# Designing an antibody around a lysine at the end of a helix

At the tip of a helix in our target, a small secreted protein, sits a lysine. Its long hydrocarbon stem and charged end offer an antibody two kinds of chemistry in one side chain.

The target sequence: MKNWLLAVGLLAIGGQALAAAKPCEELKSEIDAKLKAKGVSGYSLEVVDKGAAGSAKVVGTCDGGRKEIVYSRK

The starting antibody Fv: VH: EVQLQESGPGLVQPSQSLSITCTVSGFSLTEFFIHWVRQSPGKGLEWLGVIYLNGKTDYNAAFISRLSISKDNSKSQVFFKMNSLQTNDTAIYFCVRSELVYLELTYWGQGTLVTVSA VL: DVLMTQTPLSLPVSLGDQASISCRSSQTLSDGGIPIPLEWYLQKPGQSPKLLIYKVSSRASGVPDRFSGSGSGTDFTLKISRVEAADLGVYYCFQSGDTPGTFGGGTKLEIK

Backbone model:
Amino acid sequence: MKNWLLAVGLLAIGGQALAAAKPCEELKSEIDAKLKAKGVSGYSLEVVDKGAAGSAKVVGTCDGGRKEIVYSRK
Amino acid sequence: EVQLQESGPGLVQPSQSLSITCTVSGFSLTEFFIHWVRQSPGKGLEWLGVIYLNGKTDYNAAFISRLSISKDNSKSQVFFKMNSLQTNDTAIYFCVRSELVYLELTYWGQGTLVTVSA
Amino acid sequence: DVLMTQTPLSLPVSLGDQASISCRSSQTLSDGGIPIPLEWYLQKPGQSPKLLIYKVSSRASGVPDRFSGSGSGTDFTLKISRVEAADLGVYYCFQSGDTPGTFGGGTKLEIK
């Protein structure tokens, strides 16, 4: 729904998307690919609300800054 | 306790090759990346390259034509080879462990001085 | 390559002073939704560099809270609120966001 509004027209561009705003699944896929290309395994990547990471390592910010991607070892 | 120790030749003549072995302990080469960094009076600290968990490497483009990094996980050893040394390659050479996610350079070897002199 | 420019080259202080060290990158360290890969290292005389700060402002394990990092874009700062003798040495900033990773030229913190 919110992606639909942003895609509708130029007026949606005046919305509050951050300069590096990116769908969380796209950023998560990019981070996952970089880790795998370097031989890293045995981890999980999880999308959480901003500020909900606790002690987990934050490796990305997405969805206009509303979400974070956290890394943990399985 | 995490340790990295470089073993190199000390003195090298111009145009010869440099080989340094980094021996690690307290961790496995299957768990962390190993970087090579050198320090010289003329250029300060220079990042040279990295070897990843799976043996793939990235090199500083300025050195890529003459630098090779490899490892033997079972021996806990990382190998640094640089060809065609000149006097401005005189430096202290470090192997350095990095973390996997933020890539911070957390543990450094003591360094080994390599002098390139006729 | 990203050029990292540190100022000052030499910073003479008295023990107990505040110290501030600047690092400027030749291009914005990218924020593609990934934490800014800007770090600070201290090299004491006769020793290897040691990590102080990563991700601009996160202290490494065992680093006292009198060390703080800040900055964004191209301008980054390391502050030491009360200099102790153990803090003397050369400070380096480092970026790993673009290959090759690059270090600043160093700032020597020394007693005046």

All structures and binding changes here are computed, not measured. Numbering is sequential along each chain, and antibody residues are marked VH or VL.

That lysine is target Lys38. At the start, VH Phe33 and the CDR-H2 loop gather around it, while CDR-H3 and CDR-L1 meet the target strand from Lys57 to Thr61. Each step makes one or two swaps in the parent sequence, the best design so far.

## 1. VH Asn54Gly

VH Asn54 hydrogen-bonds to the backbone of target Ala37 and rests against Lys38 and Gly39. The swap to glycine decreases predicted affinity and is dropped. The variant cannot be placed reliably, perhaps because glycine loses that bond and loosens the loop.

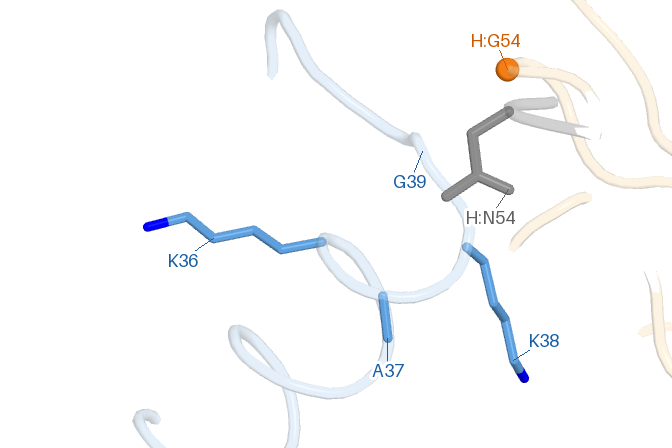
VH Asn54Gly beside target Lys36 to Gly39, with old side chains gray, new ones orange and target residues blue. Throughout, dashed lines are the polar contacts of just the one model drawn; the description keeps to bonds found in a majority of the models.

## 2. VH Tyr52Ile

VH Tyr52 lies against target Lys38. If isoleucine is introduced here, binding is predicted to weaken sharply, so tyrosine stays. No dependable binding geometry emerges. A flat ring probably supports the lysine's stem better than a short, branched chain.

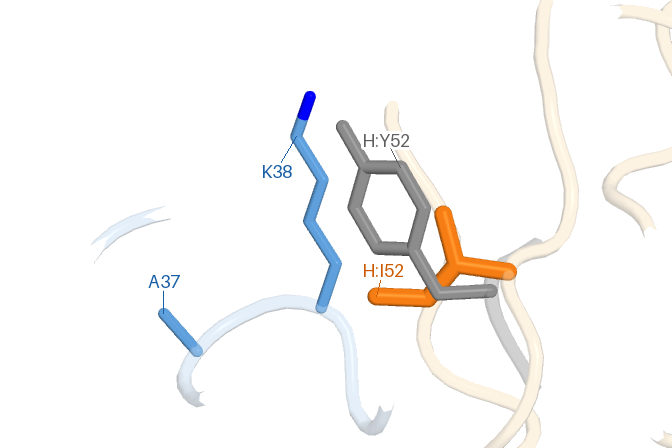
VH Tyr52Ile beside target Ala37 and Lys38.

## 3. VH Glu99Asp/Val101Leu

VH Glu99 grazes target Lys57, while VH Val101 touches target Val59 and Tyr71. In the modelled complex, the double swap is affinity-enhancing, and it becomes the parent sequence.

The antibody shifts. VH Leu101 keeps valine's partners and also reaches Lys57, which VH Tyr102 releases, and VH Asp99 has no lasting contact. Leucine's reach may help, but this step cannot separate the swaps.

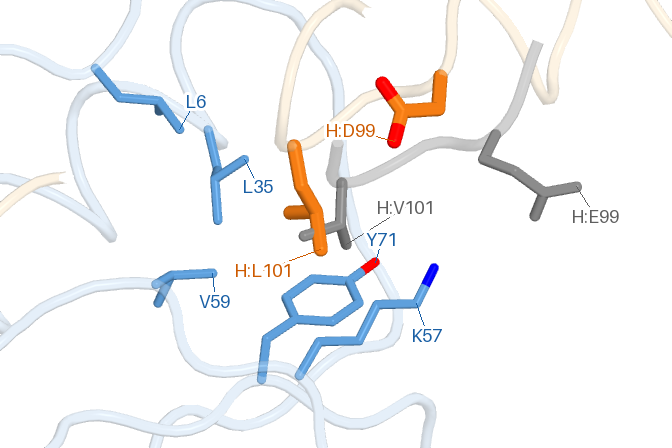
VH Glu99Asp/Val101Leu with target Leu35, Lys57, Val59 and Tyr71.

## 4. VH Leu103Ser/VL Pro35Asn

VH Leu103 has no regular partner, and VL Pro35 sits against target Val59. Of the parent sequence and this variant, the better predicted binder is the parent, which stays.

VL Asn35 only skims target Val59 to Thr61. The antibody moves and gains contacts elsewhere, including a salt bridge from VH Asp99 to target Lys57. Losing proline's rigid, nonpolar fit may outweigh these, though the serine could also be responsible.

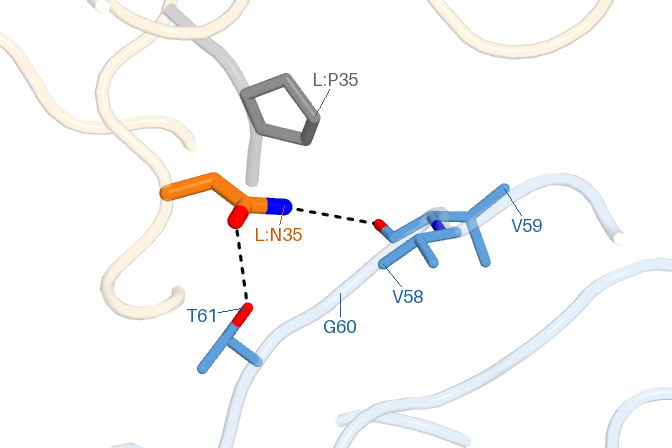
VL Pro35Asn along target Val58 to Thr61.

## 5. VH Asn54Trp

Tryptophan replaces the asparagine bonded to the backbone of target Ala37. This variant is predicted to be a much weaker binder than the parent sequence and is discarded. Its placement is uncertain, but the bulky ring probably cannot reproduce that bond and may crowd the helix end.

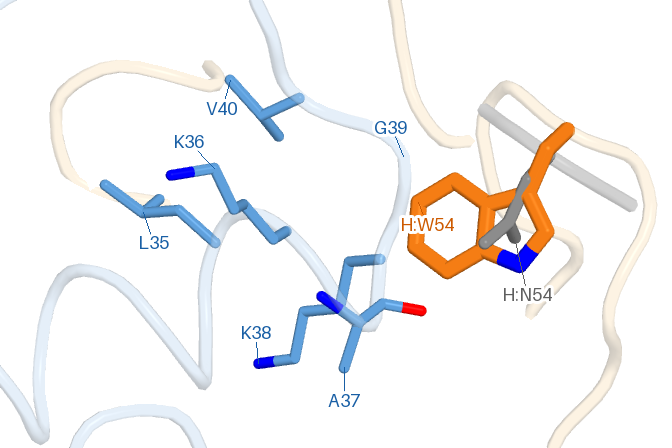
VH Asn54Trp overlaid on the parent's pose, near target Leu35 to Val40.

## 6. VH Phe33Glu

VH Phe33 leans on target Lys38 and Val40. Swapping it for glutamate greatly decreases computed affinity, so phenylalanine remains. No convincing complex is predicted. An acid near a lysine sounds attractive, but this position seems to need nonpolar surface against the lysine's stem and the valine.

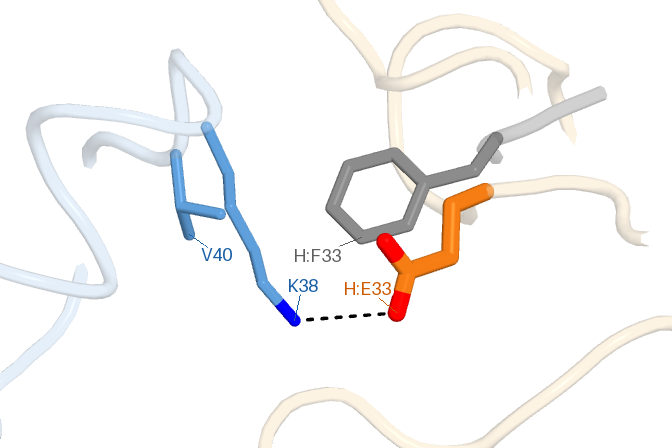
VH Phe33Glu with target Lys38 and Val40.

## 7. VH Asn54Leu

Leucine is close in size to VH Asn54, which meets target Ala37 to Gly39. If it is introduced, binding is expected to weaken greatly, and asparagine is retained. The variant's position is unresolved. With small, large and similar-sized replacements all losing ground, the likely common cause is the missing amide hydrogen bond.

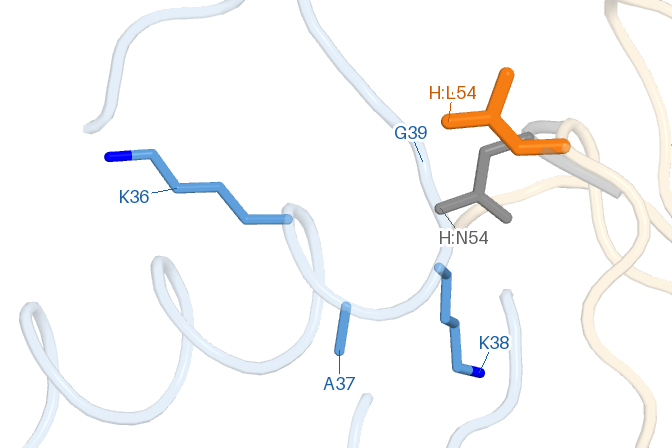
VH Asn54Leu near target Lys36 to Gly39.

## 8. VH Tyr52Gln/VL Thr99Asn

VH Tyr52 flanks target Lys38, whereas VL Thr99 makes no consistent contact. For the predicted complex, this pair is strongly affinity-reducing, and neither swap is kept. There is no trustworthy structure to inspect. Loss of the ring would fit step 2, although the VL swap may contribute.

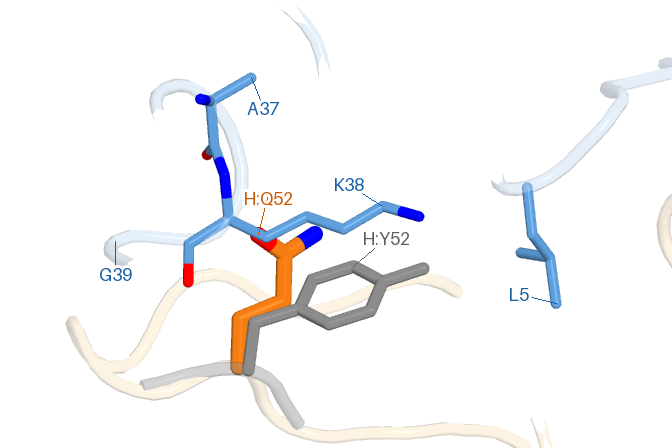
VH Tyr52Gln overlaid on the parent's pose, near target Ala37 to Gly39.

## 9. VH Tyr102Phe/VL Pro35Asp

VH Tyr102 hydrogen-bonds to the backbone of target Val58, and VL Pro35 touches neighbouring Val59. Of the two designs, the parent sequence is by far the better predicted binder and carries on.

The variant finds no clear placement. Removing a hydroxyl could cost a polar contact, and a charge beside valine could be unfavorable, but their shares are unknown.

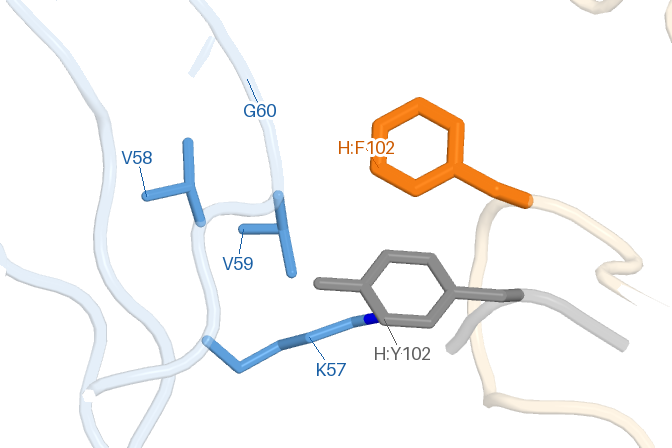
VH Tyr102Phe along target Lys57 to Gly60.

## 10. VL Ile34Tyr

In the parent sequence, VL Ile34 touches Ile31 on the target helix. The tyrosine variant is a stronger predicted binder and becomes the new parent.

Its ring covers target Leu27 and Ile31, and it hydrogen-bonds to Glu30 and Lys34. The antibody also shifts, settling VH Tyr102 against target Lys57 and Val58. Tyrosine plausibly suits this partly greasy, partly charged helix face, though the repositioning may matter too.

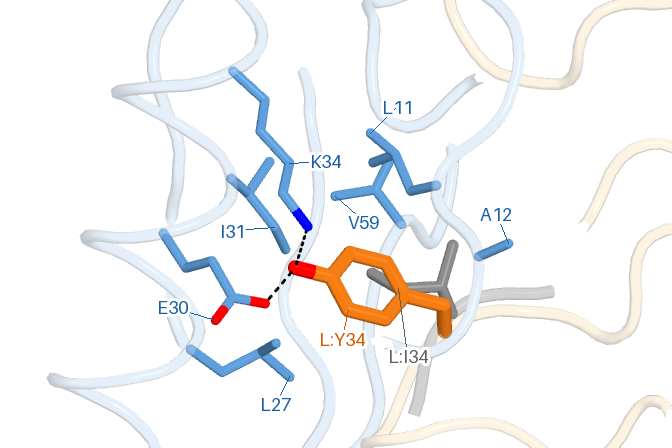
VL Ile34Tyr with target Leu27, Glu30, Ile31 and Lys34.

## 11. VH Leu101Val

VH Leu101 touches target Lys57, Val59 and Tyr71. Restoring valine leaves predicted affinity essentially unaltered, so the parent keeps leucine.

Valine holds Val59 and Tyr71, while a shift lets VH Asp99 form a salt bridge with Lys57, possibly compensating for the shorter chain. In this background, leucine shows no clear advantage.

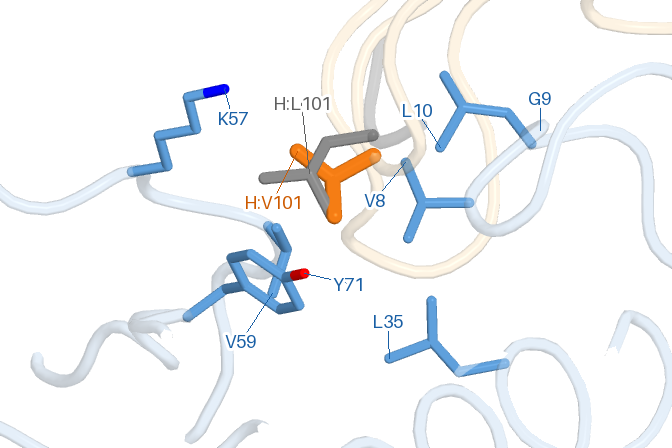
VH Leu101Val with target Leu35, Lys57, Val59 and Tyr71.

## 12. VL Tyr34Phe/Thr99Tyr

VL Tyr34 covers target Leu27 and Ile31 and bonds to Glu30 and Lys34, while VL Thr99 now brushes target Lys2. If both swaps are introduced, modelled binding weakens sharply, and the parent stands.

In the shifted complex, VL Phe34 touches Leu27, Ile31 and Lys34 without the hydrogen bonds, and VL Tyr99 finds no stable partner. Either swap could contribute to the loss.

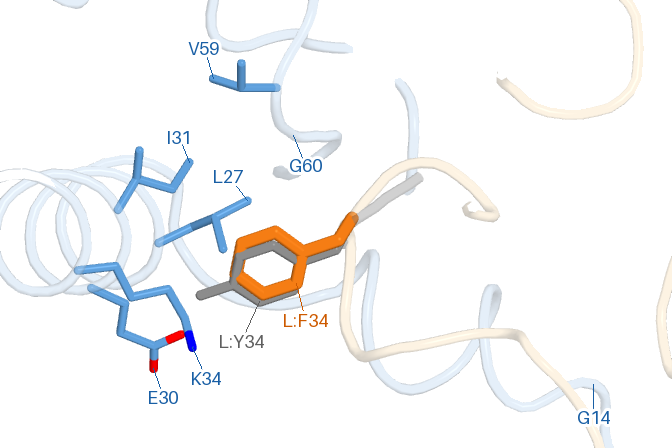
VL Tyr34Phe, from the double swap, near target Leu27, Glu30, Ile31 and Lys34.

## 13. VL Tyr34Phe

Here the only thing removed is the hydroxyl of VL Tyr34, the residue bonded to target Glu30 and Lys34. This single swap is computed to be affinity-reducing and is set aside.

The ring still meets the helix, but the bonds vanish. As the antibody shifts, target Lys57 trades contact with VH Tyr102 for a salt bridge to VH Asp99. A ring here appears to benefit from its hydroxyl, and the larger loss in step 12 suggests that VL Thr99Tyr added harm.

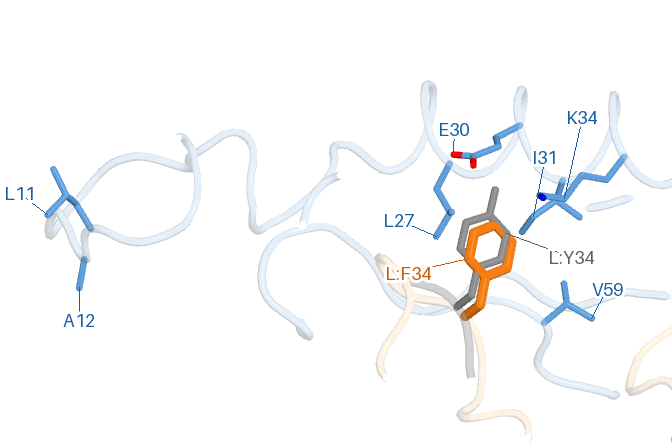
VL Tyr34Phe alone, near target Leu27, Glu30, Ile31 and Lys34.

## 14. VH Leu103Glu

VH Leu103 makes only glancing contact with target Leu5. Between parent and variant, the better predicted binder is the variant, which becomes the parent sequence.

The complex adjusts, and VH Glu103 forms a salt bridge with target Lys38. Unlike the glutamate in step 6, this one probably gains the lysine's charge while giving up little useful packing.

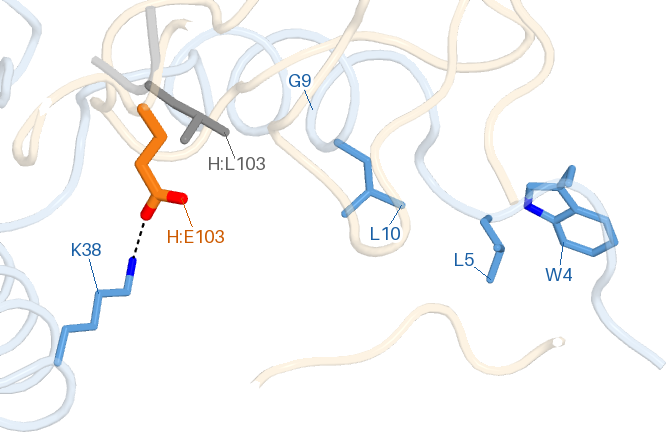
VH Leu103Glu with target Trp4, Leu5 and Lys38.

## 15. VL Tyr34Ile

VL Tyr34 lies across target Leu27, Glu30, Ile31 and Lys34, hydrogen-bonding to the charged pair. With isoleucine restored, the variant is predicted to be about as effective a binder as the parent, which keeps tyrosine.

Isoleucine touches only Leu27 and Ile31, so the contacts do not explain the tie. Tyrosine's earlier advantage may matter less with VH Glu103 present.

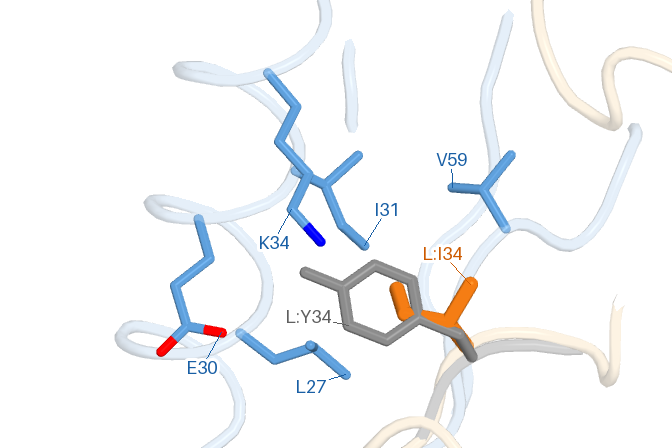
VL Tyr34Ile facing target Leu27, Glu30, Ile31 and Lys34.

## 16. VH Leu100Val

VH Leu100 rests on target Val40. The swap to valine does not appreciably alter predicted affinity, and leucine stays. Valine reaches the same partner, suggesting that either nonpolar side chain is enough.

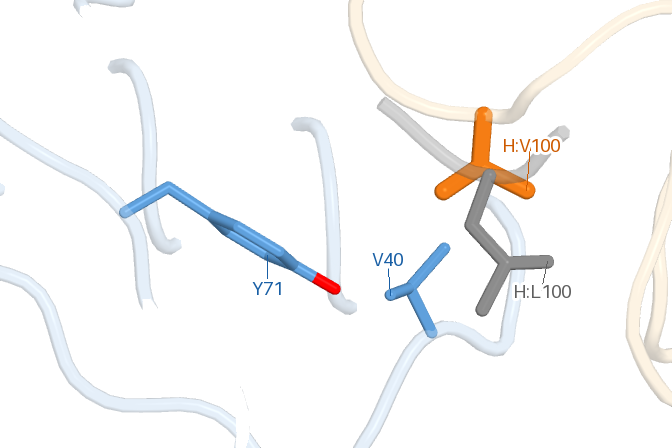
VH Leu100Val near target Val40 and Tyr71.

## What this target wants

The best design is the one from step 14, carrying VH Glu99Asp/Val101Leu/Leu103Glu and VL Ile34Tyr. It is predicted to bind far better than the start, and its interface is modelled with confidence.

The final sequence: VH: EVQLQESGPGLVQPSQSLSITCTVSGFSLTEFFIHWVRQSPGKGLEWLGVIYLNGKTDYNAAFISRLSISKDNSKSQVFFKMNSLQTNDTAIYFCVRSDLLYEELTYWGQGTLVTVSA VL: DVLMTQTPLSLPVSLGDQASISCRSSQTLSDGGYPIPLEWYLQKPGQSPKLLIYKVSSRASGVPDRFSGSGSGTDFTLKISRVEAADLGVYYCFQSGDTPGTFGGGTKLEIK

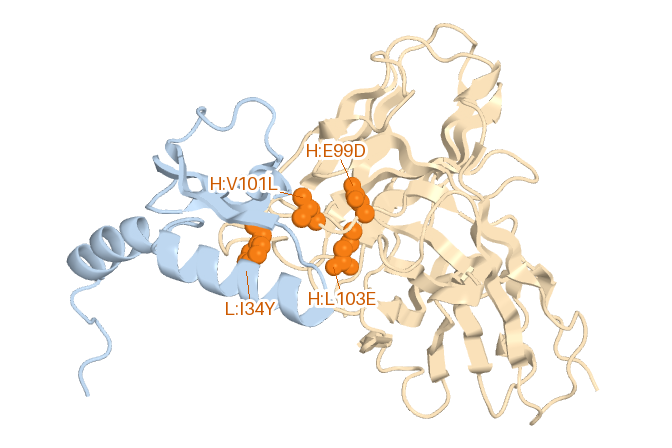
The final complex, with the target pale blue, the antibody pale orange and side chains that differ from the start as orange spheres.

Around target Lys38, the predictions favor aromatic rings at VH 33 and 52, an acid at VH 103 to meet the charge, and asparagine at VH 54 to bond with the nearby backbone. Leucine and valine serve about equally at VH 100 and 101, against target Val40, Val59 and Tyr71.

Along the target strand, they favor keeping VH Tyr102 and VL Pro35, though these were changed only in double swaps. Backbone hydrogen bonds from VL Gly33 to target Thr61 and from VH Leu53 to target Lys38 also persist, untested. On the helix face, VL 34 is best served by tyrosine, with isoleucine comparable in the final background.

The predictions argue against replacing VH Asn54, giving up the rings beside the lysine, or putting phenylalanine at VL 34, especially with tyrosine at VL 99. They favor adding a complementary charge from a position that has little packing to lose.